The target is a TY-Chap central domain-containing protein from Cyanobacteriota.

Target sequence: MNPPPLPNLHDRVAEILRRSGVPYLEQDGAFFVDRGTTRVTVLLCTWNQYSVVRIYAPVASHFVRVDETLTRFLACENNRVLFGKFSLDMEARCIWFEHALLGDFLDADELLVALESVAAIADEYDEPIAAMSGGERFSD

Starting nanobody, numbered sequentially along its chain: QVQLVESGGGLVQVGGSLRLSCVVSGSIADIDFIGWYRQAPGKRREMVADINFYGKIHYAGSVKGRFTISRDNAKKTSYLQMNNVKPEDTGVYYCRLITRDGYWGQGTQVTVSS

Modelled complex:
């Protein structure tokens, strides 16, 4: 459930991205940042009473194999990474890498560090995860 | 909220054609990764075709060469052109916005008659 973006938070995120020099696209209240072959989405929503910034990137699609090798790899990498997590979407048959931040009092470093982590990890791991899962990178 | 509305379903003769449309609306509408799924009576919902934000397209083997997915980002609309339809194509067709949260349409019935 994604309620309409909060105007205050939207302007804050836009200001952070603009001042950082990170190229981005804005459409319908969401922000998109391309990194290599990966497109990172920054989505603004409310969860309970909190404003939230959700940052996510696609890693693999159309996977056909979910075995111990894949699930252990994802779990171990989730233990290793500081910002973000791999998630397995069985309905869409997609693997995502994602992180969420509280939007109230969001500062630039919180957003930019999380954005870099999501972009870098999704781009670094898309090839090996596609191979492990019998799926494809989104750019393929 | 985001809404997806399918249209264009109906009765079609075997070997005929039908074009389905999915219009996406709401406060956050991103159709860059969108797909079509179908559900035949008594069966699980299955992927038919999808198109991602790079323009890469996948088709289920059963429809490849007969169906074509496309999108018009300006109209926030996806199309599924169904050609040379077969009885096994009968079912309810749903569009889905393939985001982390996933949004489904209400579905449109396609019935292929012999």
């Amino acid at each position: 459930m994604n309620p309409p973006p909060l105007p205050n938070l939207h302007d804050r995120v836009a200001e952070i991205l603009r001042r950082s020099g990170v190229p981005y696209l804005e459409q319908d209240g969401a922000f998109f940042v391309d990194r290599g072959t990966t497109r990172v989405t920054v989505l603004l929503c409310t969860w309970n009473q909190y404003s939230v910034v959700r940052i996510y990137a696609p890693v693999a699609s159309h996977f056909v194999r979910v075995d111990e090798t894949l699930t252990r790899f994802l779990a171990c990498e989730n233990n290793r990474v500081l910002f973000g997590k791999f998630s397995l979407d069985m309905e869409a048959r997609c693997i995502w890498f994602e992180h969420a931040l509280l939007g109230d009092f969001l500062d630039a470093d919180e957003l930019l560090v999380a954005l870099e982590s999501v972009a870098a990890i999704a781009d670094e791991y898309d090839e090996p995860i596609a191979a492990m899962s019998g799926g494809e990178r989104f750019s393929d | 909220q985001v809404q997806l509305v399918e249209s264009g379903g109906g009765l079609v003769q075997v070997g005929g054609s039908l074009r389905l449309s999915c219009v996406v609306s709401g406060s956050i509408a991103d159709i860059d990764f969108i797909g079509w799924y179908r559900q035949a009576p008594g069966k699980r919902r299955e992927m038919v075709a999808d198109i991602n934000f790079y323009g890469k397209i996948h088709y289920a083997g059963s429809v490849k060469g007969r169906f074509t997915i496309s999108r018009d980002n300006a109209k926030k609309t996806s199309y599924l052109q169904m050609n040379n339809v077969k009885p096994e194509d009968t079912g309810v067709y749903y569009c889905r916005l393939i985001t982390r949260d996933g949004y489904w349409g209400q579905g449109t019935q396609v019935t292929v008659s012999s």

All structures and edit effects are inferred from a computational model, not measured.

## Trial 1: N52M/D101T

What does N52M/D101T do to the starting nanobody, the first baseline?

Prediction: Binding is expected to weaken greatly. Binder N52 hydrogen-bonds to the backbone of target F138, and binder D101 forms a salt bridge with target R54. The edited design cannot be placed reliably, perhaps because these polar links are gone.

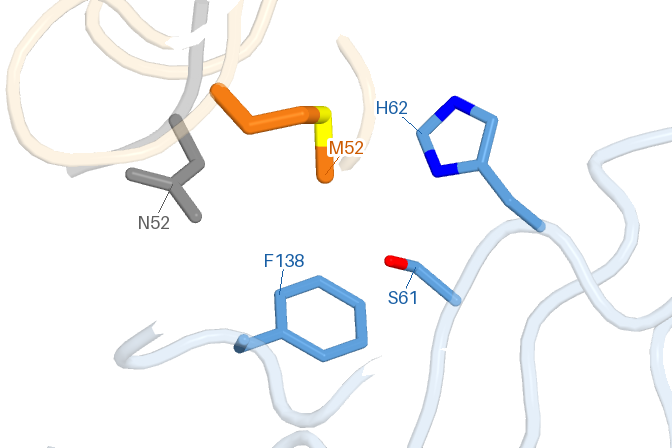
N52M near target S61, H62 and F138, with the old side chain gray, the new one orange and target residues blue. In every panel, a dashed line is a polar contact in that particular model; the discussion ignores those that don't recur across predictions.

## Trial 2: I28S/Y54N

How do the smaller, polar side chains of I28S/Y54N fare?

Prediction: Computed affinity is about the same, and the baseline stays. Position 28 only grazes the target either way. Position 54 trades packing against target F138 and S139 and a hydrogen bond to the T37 backbone for one to the F138 backbone, which may compensate.

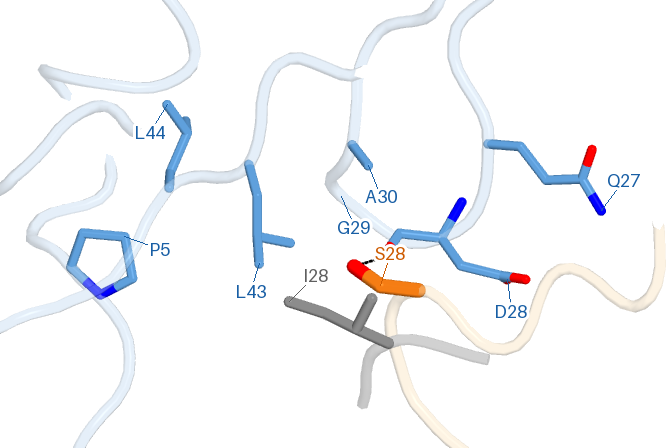
I28S beside target Q27, D28 and L43.

## Trial 3: S27N/F33I

What follows from S27N/F33I in CDR1?

Prediction: The design outperforms in silico and becomes the baseline. I33 rests against target F138, as F33 did. Position 27 loses a faint contact with target D28, and binder K56 loses its hydrogen bond to the target D140 backbone. These contacts do not explain the gain.

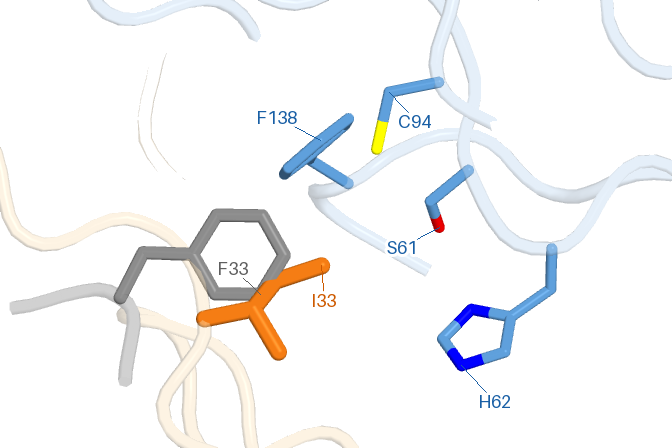
F33I near target H62 and F138.

## Trial 4: A29P/Y103T

Does A29P/Y103T help or hurt?

Prediction: It is predicted to weaken binding. P29 keeps contact with target F32 but not D28, while position 103 has no stable contact before or after. The binder shifts: its W104 meets target E91, but its N52 and Y54 lose their hold on target F138. A rigid proline may be reshaping CDR1.

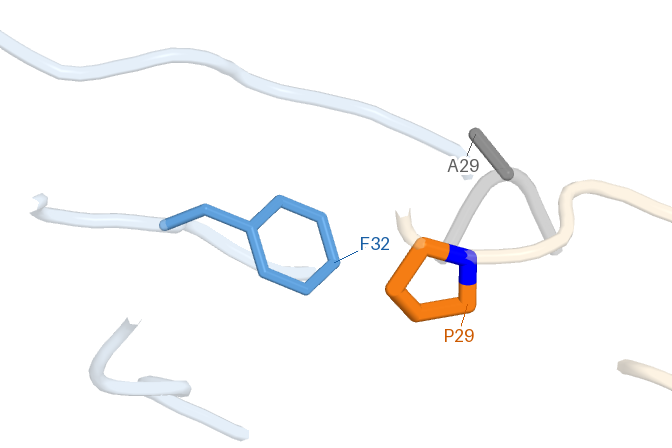
A29P near target F32, with the old binder laid onto the new pose.

## Trial 5: D30N/D32W

What happens when D30N/D32W removes two negative charges from CDR1?

Prediction: Modelled affinity is higher, and both edits carry forward. Position 30 moves from target L43 and Y56 to F32 and T41, hydrogen-bonding to the latter. Position 32 gives up a hydrogen bond to target Y56, keeps W96 and F138, and adds R39 and P58. Binder I98 also gains packing against target A92 and W96. A broad indole plausibly suits this aromatic patch, though neither edit is tested alone.

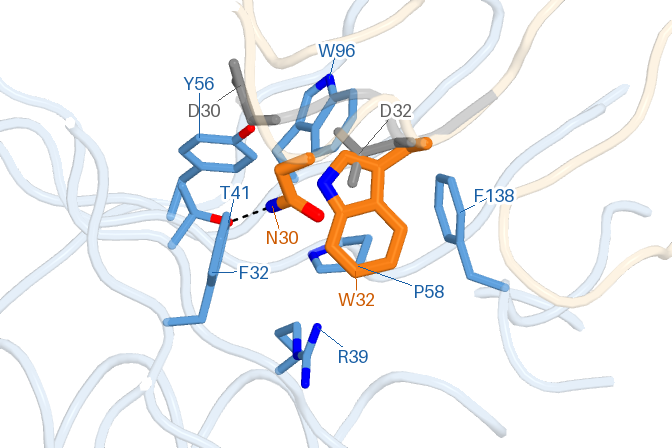
D30N/D32W among target F32, T41, P58, W96 and F138.

## Trial 6: R96E/I98L

How does CDR3 respond to R96E/I98L?

Prediction: The design is expected to be a much weaker binder. In the baseline, R96 forms a salt bridge and a backbone hydrogen bond with target E91, while binder I98 lies against target A92 and W96. No dependable pose emerges after the edits, possibly because the new glutamate repels target E91.

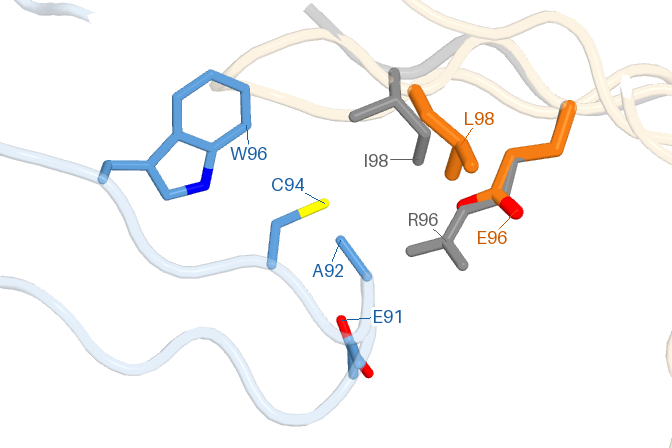
R96E/I98L near target E91, A92 and W96.

## Trial 7: R96D/R100K

What if R96D/R100K replaces both CDR3 arginines?

Prediction: Computed affinity is far lower. The modelled pose is too uncertain to assign new contacts. Aspartate puts an acid where arginine paired with target E91. Lysine keeps the charge at 100, but may not reproduce arginine's bridges to both target D89 and E98.

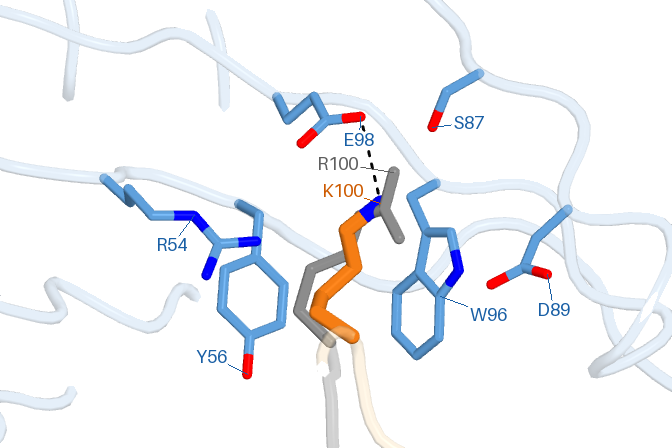
R100K near target D89, W96 and E98.

## Trial 8: I98V/R100E

Where does I98V/R100E leave the design?

Prediction: It underperforms by a wide margin in silico. V98 still touches target A92 and W96. E100 loses arginine's salt bridges to target D89 and E98, instead lying against L43, R54 and Y56 and hydrogen-bonding to Y56. The charge reversal looks the likelier cause.

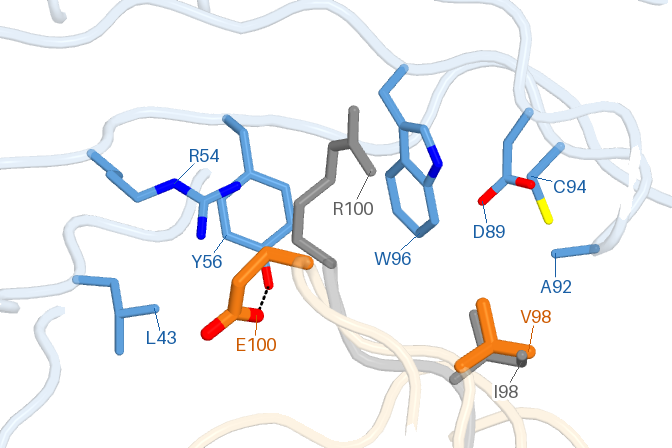
I98V/R100E among target R54, Y56, A92 and W96.

## Trial 9: F53Y/R100K

What comes of the conservative pair F53Y/R100K?

Prediction: Binding is expected to weaken. Position 53 loses a glancing contact with target R39. K100 bridges to target E98 but not D89, and binder I98 slips off target W96. Arginine's wider charged group may be needed to span both acids.

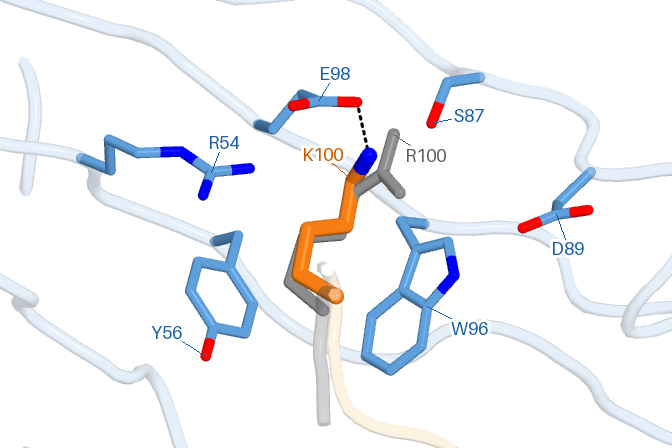
R100K beside target Y56, D89 and E98.

## Trial 10: R96W/R100D

How do an aromatic and an acid, R96W/R100D, perform?

Prediction: Modelled affinity is much lower. Binder W96 touches target A92 but cannot form the salt bridge to E91. D100 pairs with target R54 instead of D89 and E98, while binder D101 loses its own bridge to R54. The new pairing seems merely to displace an existing one.

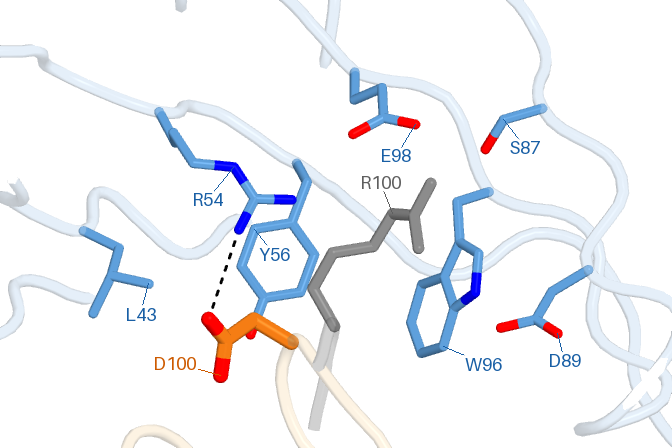
R100D near target L43, R54 and Y56.

## Trial 11: A29Y/N30V

What is the effect of A29Y/N30V in CDR1?

Prediction: The design is expected to be a weaker binder. Y29 leaves target F32 for D28, A30 and L43. V30 keeps target F32 but loses the packing and hydrogen bond with T41. These losses may outweigh a new bond from the binder's T99 backbone to target Y56.

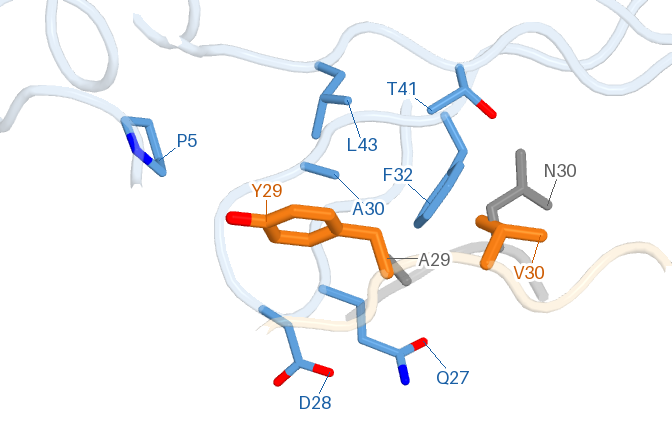
A29Y/N30V among target D28, F32, T41 and L43.

## Trial 12: T99Q/G102S

What is the effect of T99Q/G102S in CDR3?

Prediction: The pair is predicted to strengthen binding and joins the baseline. T99 only brushed the target, whereas the Q99 backbone hydrogen-bonds to target Y56. S102 comes into light contact with target E91 and A92. Binder R96 shifts its packing from target E91 to A92, which binder I98 releases. Since the new bond uses backbone, the benefit may come from loop positioning.

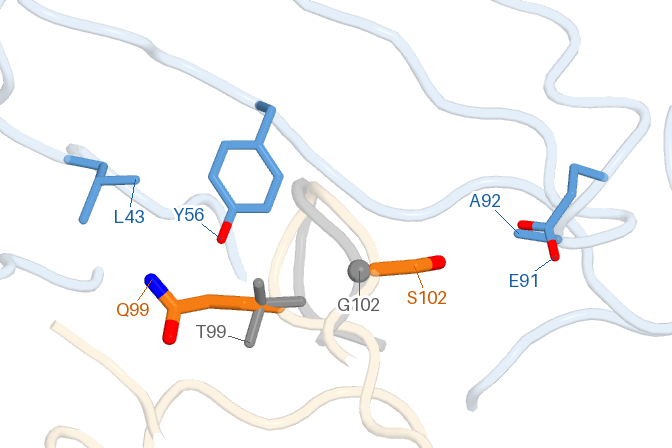
T99Q/G102S near target Y56, E91 and A92.

## Trial 13: N30D/R100L

How does N30D/R100L compare with this baseline?

Prediction: It underperforms in silico. D30 stays against target F32 and adds a hydrogen bond to T41. L100 preserves packing with target Y56 and W96 but forfeits the bridges to D89 and E98, suggesting that hydrophobic contact cannot replace charge here.

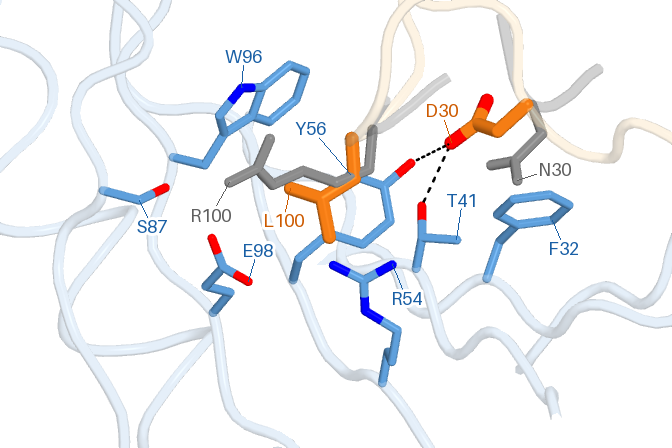
N30D/R100L among target F32, T41, Y56 and E98.

## Trial 14: N30G/D101A

What happens when N30G/D101A trims two side chains?

Prediction: Computed affinity is lower. G30 only skims target F32, where asparagine packed, and A101 loses the salt bridge to target R54. Either loss could account for the decline.

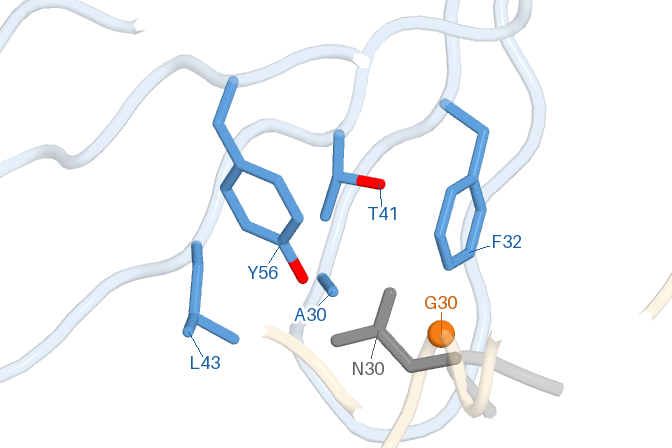
N30G near target F32 and Y56.

## Trial 15: N52L/K56L

How does CDR2 take two leucines, N52L/K56L?

Prediction: They are predicted to weaken binding sharply. L52 touches target H62 in place of the hydrogen bond to the F138 backbone. L56 lies against target E136 and D140 without lysine's salt bridge to E136. Nonpolar side chains probably match this polar, acidic edge poorly.

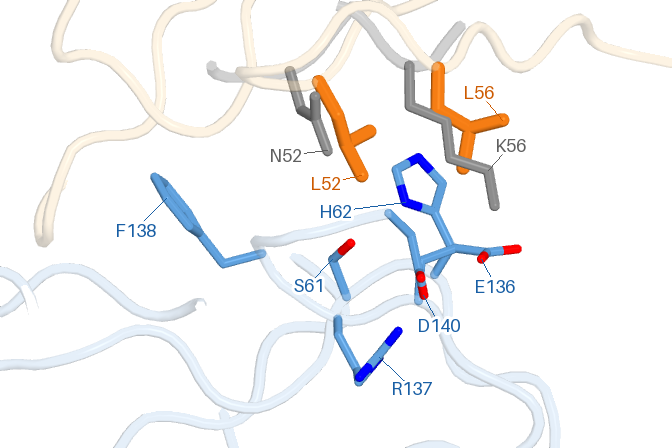
N52L/K56L beside target H62, E136, F138 and D140.

## Trial 16: Q99M/R100L

Does Q99M/R100L help or hurt?

Prediction: The design underperforms the baseline in silico. M99 loses the backbone hydrogen bond to target Y56, and L100 again packs without bridging to target D89 and E98. Both designs carrying R100L fall behind, which points toward the lost charge without isolating it.

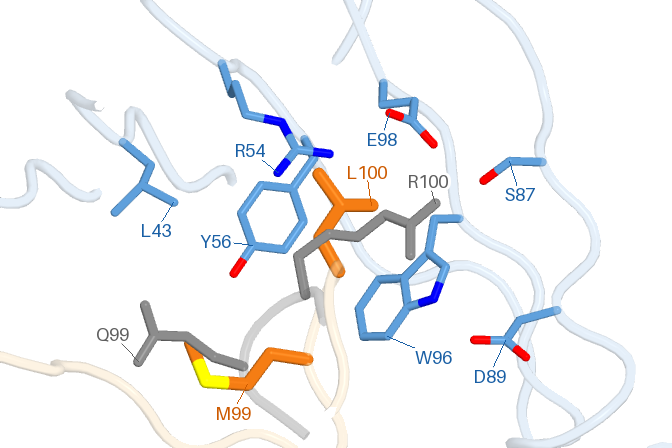
Q99M/R100L near target Y56, D89, W96 and E98.

## What this target wants

The best design carries S27N/D30N/D32W/F33I/T99Q/G102S. Its interface is confidently modelled, and it is expected to be a far stronger binder than the starting nanobody.

Final sequence: QVQLVESGGGLVQVGGSLRLSCVVSGNIANIWIIGWYRQAPGKRREMVADINFYGKIHYAGSVKGRFTISRDNAKKTSYLQMNNVKPEDTGVYYCRLIQRDSYWGQGTQVTVSS

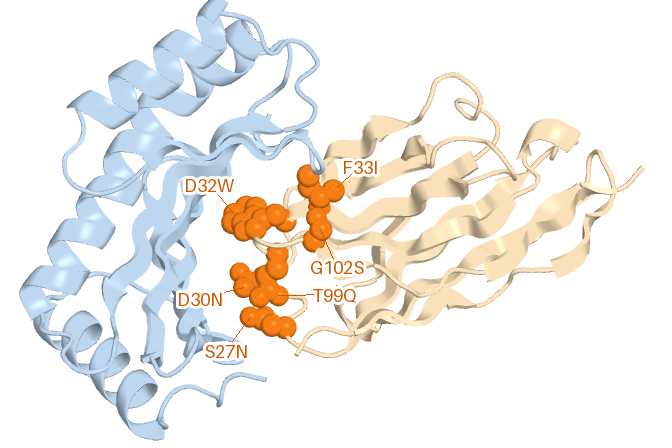
The final complex, with the target pale blue, the binder pale orange and side chains that differ from the start as orange spheres.

The predictions favor a charged CDR3: arginine at 96 for target E91, arginine at 100 for target D89 and E98, and aspartate at 101 for target R54. Between the arginines, binder I98 covers target W96, and the binder's Q99 backbone bonds to target Y56.

In CDR1, they favor a large aromatic at 32 against target R39, P58, W96 and F138, with asparagine at 30 against target F32 and a hydrophobic residue at 33 against target F138. In CDR2, they favor polar partners: asparagine at 52 for the target F138 backbone and lysine at 56 for target E136. Binder D50 and H58, never edited, hydrogen-bond to target H62.

Because edits come in pairs, these individual preferences remain inferences. The predictions argue against acids at 96 or 100, lysine or leucine at 100, nonpolar replacements at 52 and 56, removing the charge at 101, and proline or tyrosine at 29.